Side-chain changes in a minibinder designed against the Act acyl carrier protein

The target is the Act minimal polyketide synthase acyl carrier protein from Actinomycetes: MSSISFDDLKAVIGRCIGEADGQEITEGDLGTSFSDLGYDSLAVLEIASQLQREYGLKIPDEAIESMESPQAVLDYVNTSLAAV

The starting design is a 75-residue minibinder: SEMRAAAKAMLDFYKALSREELIEEMRRETGGDYRLFYSLFGATMKPLRGYLDPEEKEEMRPVLKMIMSIVWENQ

In silico complex, binder last:
């Protein structure tokens, strides 16, 4: 497997305990900043950490800090998976 | 408010714990079920986190990272 979809990311977010406000993201939210979606730095940290566990990735703290939107998360993970 | 006071108290309690102290607290709370602790911690924090200011949320980051690492090490 060399990529994850929006649905894969949505499922990961749904398993995170730091999910903000209980609202599910939609595909139209991919370009929206996490802060505008109600996700704070703790929620983003949890999402990235869950992805590391589920997909066997290493996501440095610097990369997590740069993940401003769900699209940025997908881009990072999919680039990482392609570089296997 | 009571929610803010609870959020602050939770932050202050956990941020003061060493890794070993946190492991003991996690064991005491759930009988050593670290994944259950993770779920309960999150459920407790979800309504409270909005009452922490940005600096306090940054203080919570290392607490969350430590809990997650303990859970993963004991899977």
């Amino acid at each position: 497997m060399s990529s994850i979809s929006f649905d894969d990311l949505k499922a990961v977010i749904g398993r995170c305990i730091g999910e903000a406000d209980g609202q599910e993201i939609t595909e139209g939210d991919l370009g929206t900043s996490f802060s505008d979606l109600g996700y704070d730095s703790l929620a983003v940290l949890e999402i990235a950490s869950q992805l590391q566990r589920e997909y066997g990735l290493k996501i440095p703290d610097e990369a997590i800090e740069s993940m401003e939107s769900p699209q940025a998360v997908l881009d990072y993970v999919n680039t990482s998976l392609a570089a296997v | 408010s009571e929610m803010r006071a609870a959020a602050k108290a939770m932050l202050d309690f956990y941020k003061a714990l060493s890794r070993e102290e946190l492991i003991e607290e996690m064991r005491r709370e759930t009988g050593g079920d670290y994944r259950l602790f993770y779920s309960l911690f999150g459920a407790t924090m979800k309504p409270l986190r909005g009452y922490l200011d940005p600096e306090e949320k940054e203080e919570m980051r290392p607490v969350l990272k430590m809990i997650m690492s303990i859970v993963w090490e004991n899977q």

The site on the target is mostly helical. It includes hydrophobic Leu42 and Leu45, acidic Asp40, Glu46 and Asp61, basic Arg53, and a stretch from Arg15 to Gly18 where a helix gives way to a loop. All structures and binding effects described here are computed, and none is measured. The starting design has no reliably predicted position on the target and serves as the first lead.

The E58L design, altered in binder helix 4, is predicted to bind more weakly than the current lead. Leucine removes a negative charge, but neither version is placed reliably, so contacts cannot explain the loss.

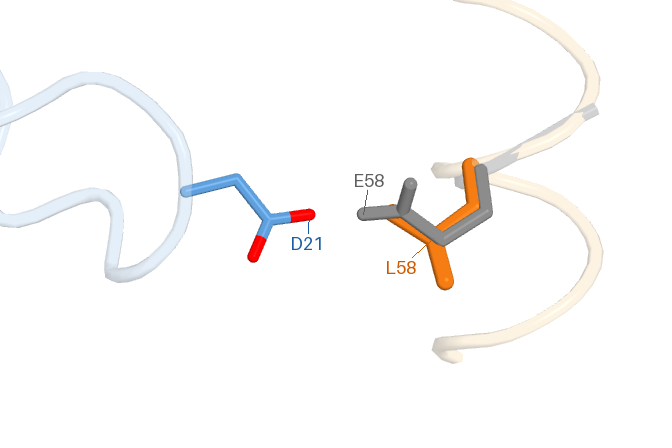
E58L near target Asp21, with the old side chain in gray, the new one in orange and the target's residues in blue. The close-ups each come from a single predicted structure, whose polar contacts are dashed; only those that persist from model to model count as bonds in the text.

Where W72R is made in helix 4, predicted affinity slips. A large aromatic side chain gives way to a charged one, but the binding geometry remains uncertain and the cause is unresolved.

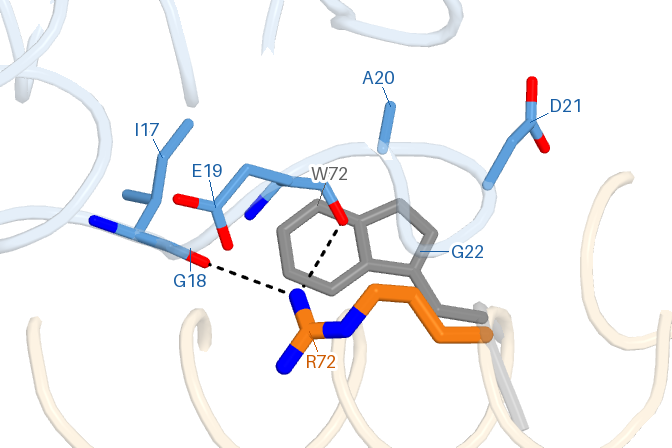
W72R with target residues Ile17 through Gly22.

The affinity of the R61F design is estimated to be lower than that of the current lead. With either arginine or phenylalanine at this helix 4 position, the complex is too uncertain to interpret. The starting design remains the lead.

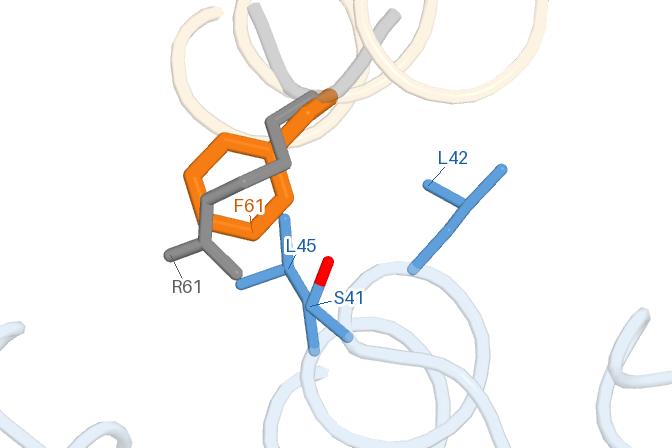
R61F with target Ser41, Leu42 and Leu45.

The change S39E, in helix 3, is predicted to stabilize binding. With Ser39 the binder has no dependable placement, whereas Glu39 rests against target Arg53 and forms a salt bridge with it. This charge pair plausibly helps fix the binder's orientation. S39E is carried forward.

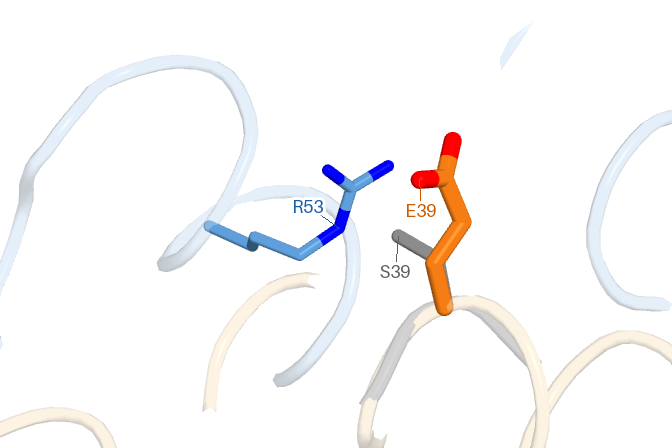
S39E with target Arg53.

Modelled binding of the E58P design is far weaker than that of the current lead. Binder Glu58 hydrogen-bonds to target Ser41, and with proline no well-defined complex emerges. Proline lacks the backbone amide hydrogen that a helix relies on, so distortion of helix 4 may matter more than the lost bond.

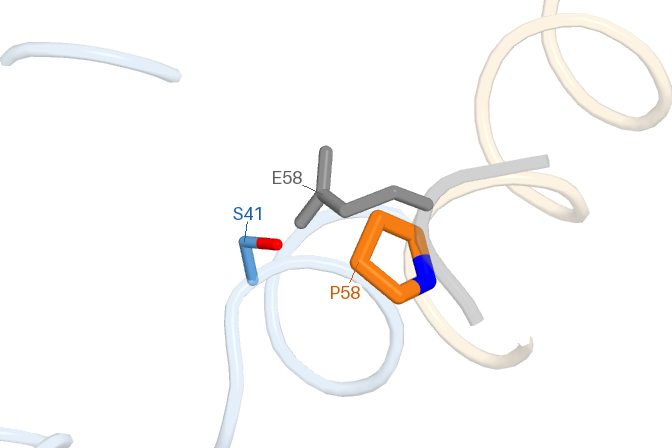
E58P with target Ser41.

Where R49Y is made in helix 3, predicted affinity falls sharply. Binder Arg49 forms a salt bridge with target Glu46, while the tyrosine design cannot be placed reliably. A neutral, rigid ring is probably a poor substitute for a flexible cation beside this carboxylate.

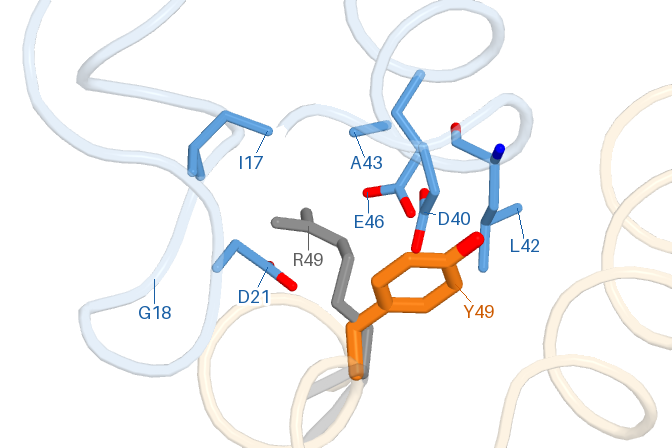
R49Y with target residues including Asp21, Asp40 and Glu46.

The affinity of the M45L design is estimated to be higher than that of the current lead. Both side chains, on helix 3, only graze target Glu46, but neighbouring binder Lys46 gains a hydrogen bond to the backbone of target Arg15. The benefit may be indirect, with the less flexible leucine helping to seat the helix. M45L joins S39E in the lead.

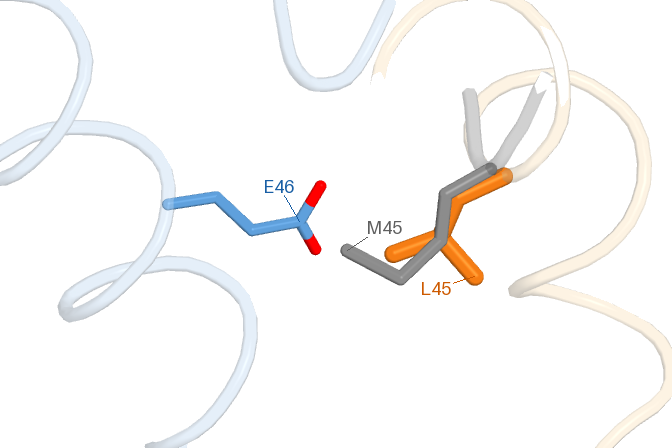
M45L with target Glu46.

The change K46L, in helix 3, is predicted to destabilize binding severely. Binder Lys46 hydrogen-bonds to the backbone of target Gly14 and Arg15 and lies against Arg15, Cys16 and Ile17. With leucine, the binder's position becomes uncertain. A bulky, branched nonpolar group may fit poorly against this exposed backbone.

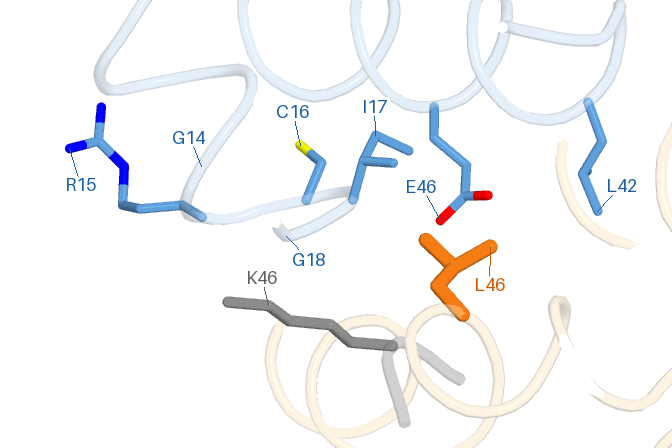
K46L with target Gly14 through Gly18, Leu42 and Glu46.

For the K46Q design, computed binding is on par with that of the current lead. Glutamine keeps only the contact with target Ile17, while binder Arg49 loses its salt bridge to target Asp40 and trades contact with Ala43 for Leu42. The lysine's charge and hydrogen bonds thus appear dispensable, although the change is not adopted.

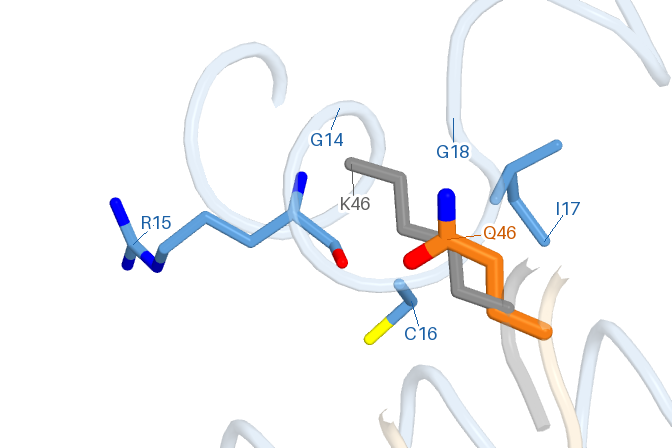
K46Q with target Gly14 through Gly18.

Where K65R is made in helix 4, predicted affinity is preserved. Binder Lys65 lies against target Leu45 and Asp61, and arginine keeps both contacts while adding a salt bridge to Asp61. Either cation seems to serve, and the lead keeps lysine.

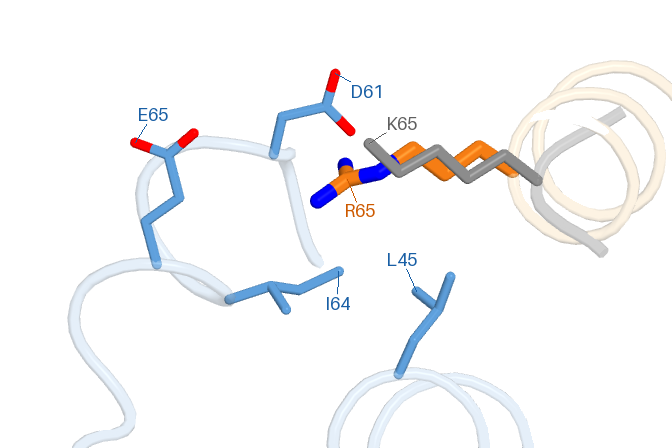
K65R with target Leu45, Asp61, Ile64 and Glu65.

The affinity of the K65E design is estimated to be far lower than that of the current lead. Glutamate puts a negative charge where lysine meets target Asp61, and the complex is no longer well defined. Given that arginine is tolerated, repulsion between the carboxylates is a likely cause.

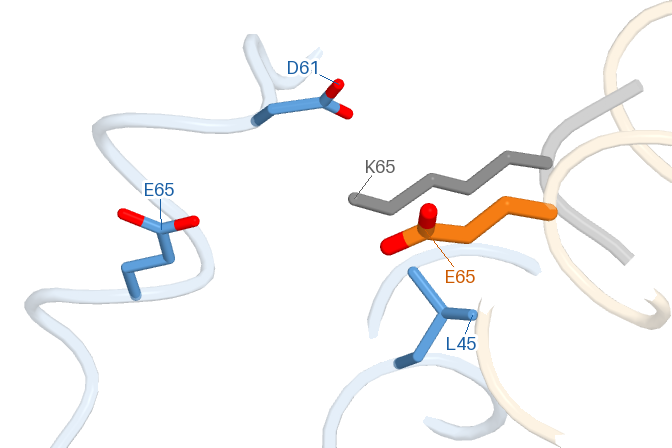
K65E with target Leu45, Asp61 and Glu65.

The change R49P is predicted to be strongly destabilizing for binding. In the current lead, Arg49 forms salt bridges with target Asp40 and Glu46 and touches Ile17 and Ala43. The proline design has no reliable placement, probably because it loses these charge pairs and may also bend helix 3.

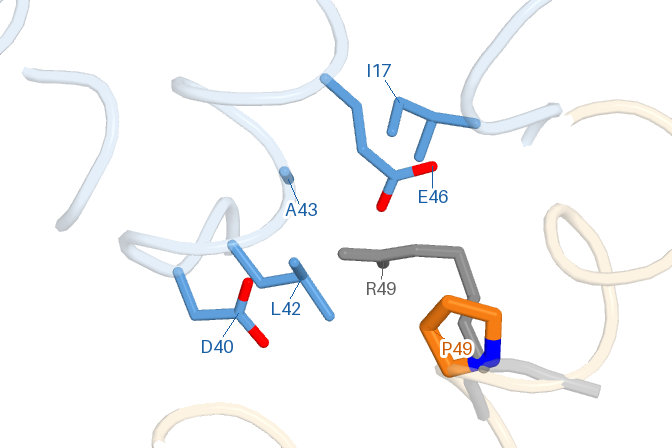
R49P with target Ile17, Asp40, Leu42, Ala43 and Glu46.

Modelled binding of the R49I design is far weaker than that of the current lead. Isoleucine offers nonpolar surface but cannot pair with target Asp40 or Glu46, and the binding geometry again becomes uncertain. Large losses with three dissimilar replacements suggest that arginine's charge and reach are what count.

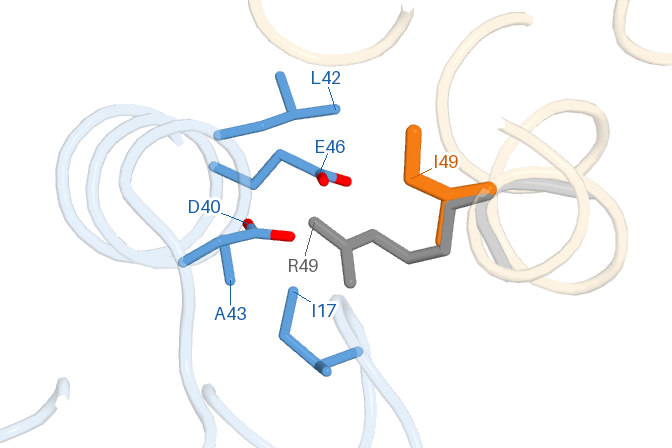
R49I with target Ile17, Asp40, Leu42, Ala43 and Glu46.

Where E58L is made in the current lead, now carrying S39E and M45L, predicted affinity holds about level. Leu58 gives up the hydrogen bond to target Ser41 and finds no lasting contact, and the binder shifts. Its Tyr38 leaves target Ser49 and Arg53 to touch Ile17 and hydrogen-bond to Glu46. Binder Arg35 gains a hydrogen bond to the target backbone at Arg15, while binder Lys46 loses one at Gly14. These exchanges may offset each other, and the lead keeps Glu58.

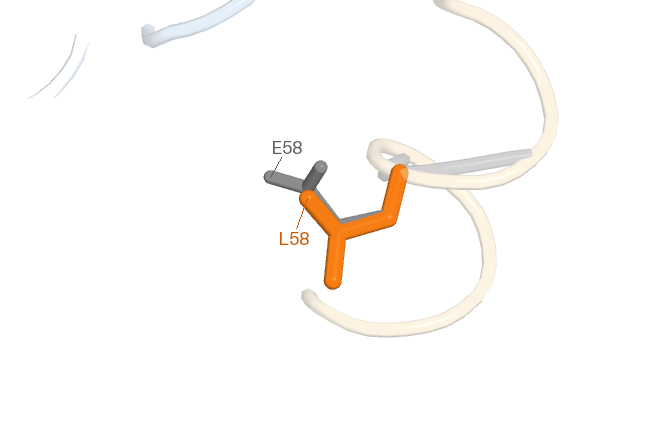
E58L, with no target residue close enough to be drawn.

The affinity of the L64N design is estimated to be far below that of the current lead. Leu64, on binder helix 4, sits against target Leu45 and Glu46, whereas the asparagine design cannot be positioned with confidence. A small polar amide probably covers the target leucine poorly and is costly to remove from water.

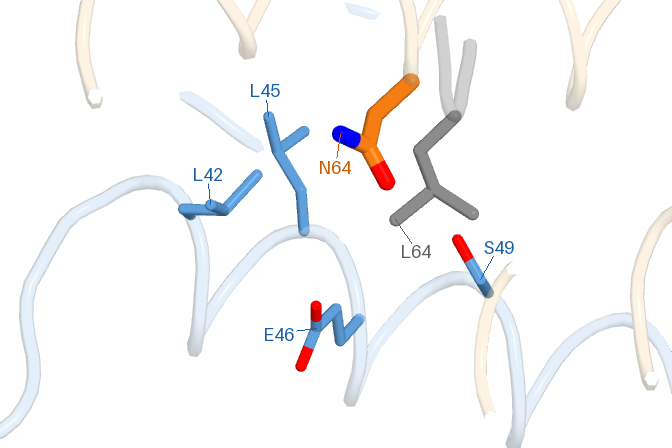
L64N with target Leu42, Leu45, Glu46 and Ser49.

The change Y38L, in helix 3, is predicted to stabilize binding greatly. Binder Tyr38 touches target Ser49 and Arg53 and hydrogen-bonds to Ser49. Leucine keeps both packing contacts without that bond, and a backbone hydrogen bond to target Gln50 appears. Binder Lys46 meanwhile loses its bond to the backbone of target Arg15. The smaller side chain may let helix 3 sit more snugly, and Y38L is carried forward.

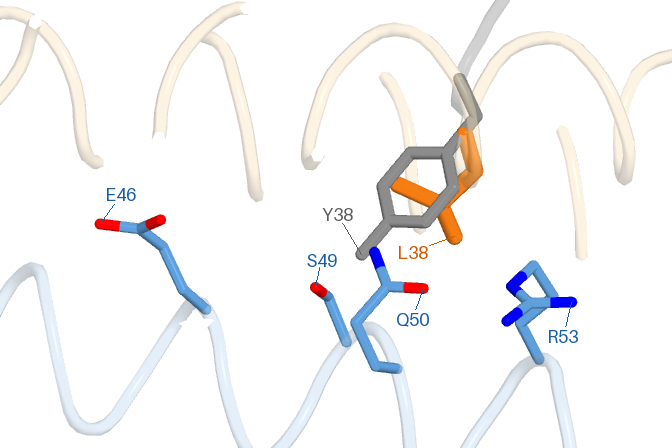
Y38L with target Glu46, Ser49, Gln50 and Arg53.

For the K46A design, computed binding is stronger than that of the current lead. Binder Lys46 lies along target Arg15 through Gly18 and hydrogen-bonds to the Gly14 backbone, while alanine touches only Cys16. Binder Arg61 also loses its packing against target Ser41, so the contacts alone do not explain the gain. Alanine favors helices and may fit easily where lysine and glutamine must flex and leucine is awkward. K46A is retained.

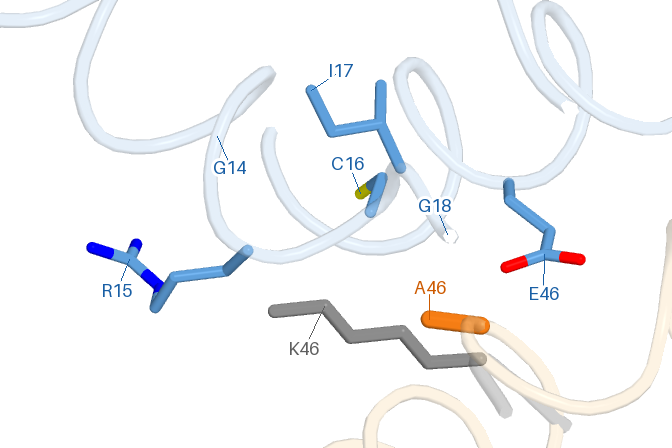
K46A with target Gly14 through Gly18 and Glu46.

The best design overall combines Y38L, S39E, M45L and K46A. Its interface is modelled with confidence, and it is predicted to bind far better than the starting design.

Its sequence is: SEMRAAAKAMLDFYKALSREELIEEMRRETGGDYRLFLELFGATLAPLRGYLDPEEKEEMRPVLKMIMSIVWENQ

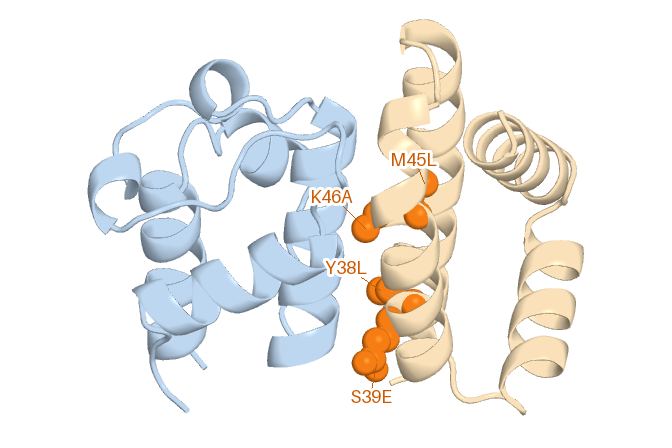
The final complex, with the target in pale blue, the binder in pale orange and the side chains that differ from the start as orange spheres.

The predictions favor a binder that covers the target's leucines with nonpolar side chains and matches the charges around them, using helices 3 and 4. On helix 4, Met60, Leu64 and Met68 cover target Leu42 and Leu45, aided by Arg61, which also hydrogen-bonds to the backbone of target Ser41. Binder Trp72 rests on target Leu57 and Lys58. Within this group, the evidence that a hydrophobic side chain is needed is clearest at position 64.

Among the charged positions, the predictions favor glutamate at 39 opposite target Arg53, which binder Arg35 also contacts, and lysine or arginine at 65 opposite target Asp61. They favor arginine at 49, which in the final complex pairs with target Asp21 and Glu46 and hydrogen-bonds to the Cys16 backbone, while binder Lys57 pairs with target Asp40. Elsewhere on helix 3, compact aliphatic residues do best: leucine at 38 against target Ser49 and Arg53, leucine at 45 beside target Glu46, and alanine at 46 against target Cys16.

The predictions disfavor proline within either contact helix, loss of the binder's Arg49, an acid at 65, a small polar residue at 64 and leucine at 46. At positions 38 and 46, a good fit appears to be worth more than a side-chain hydrogen bond.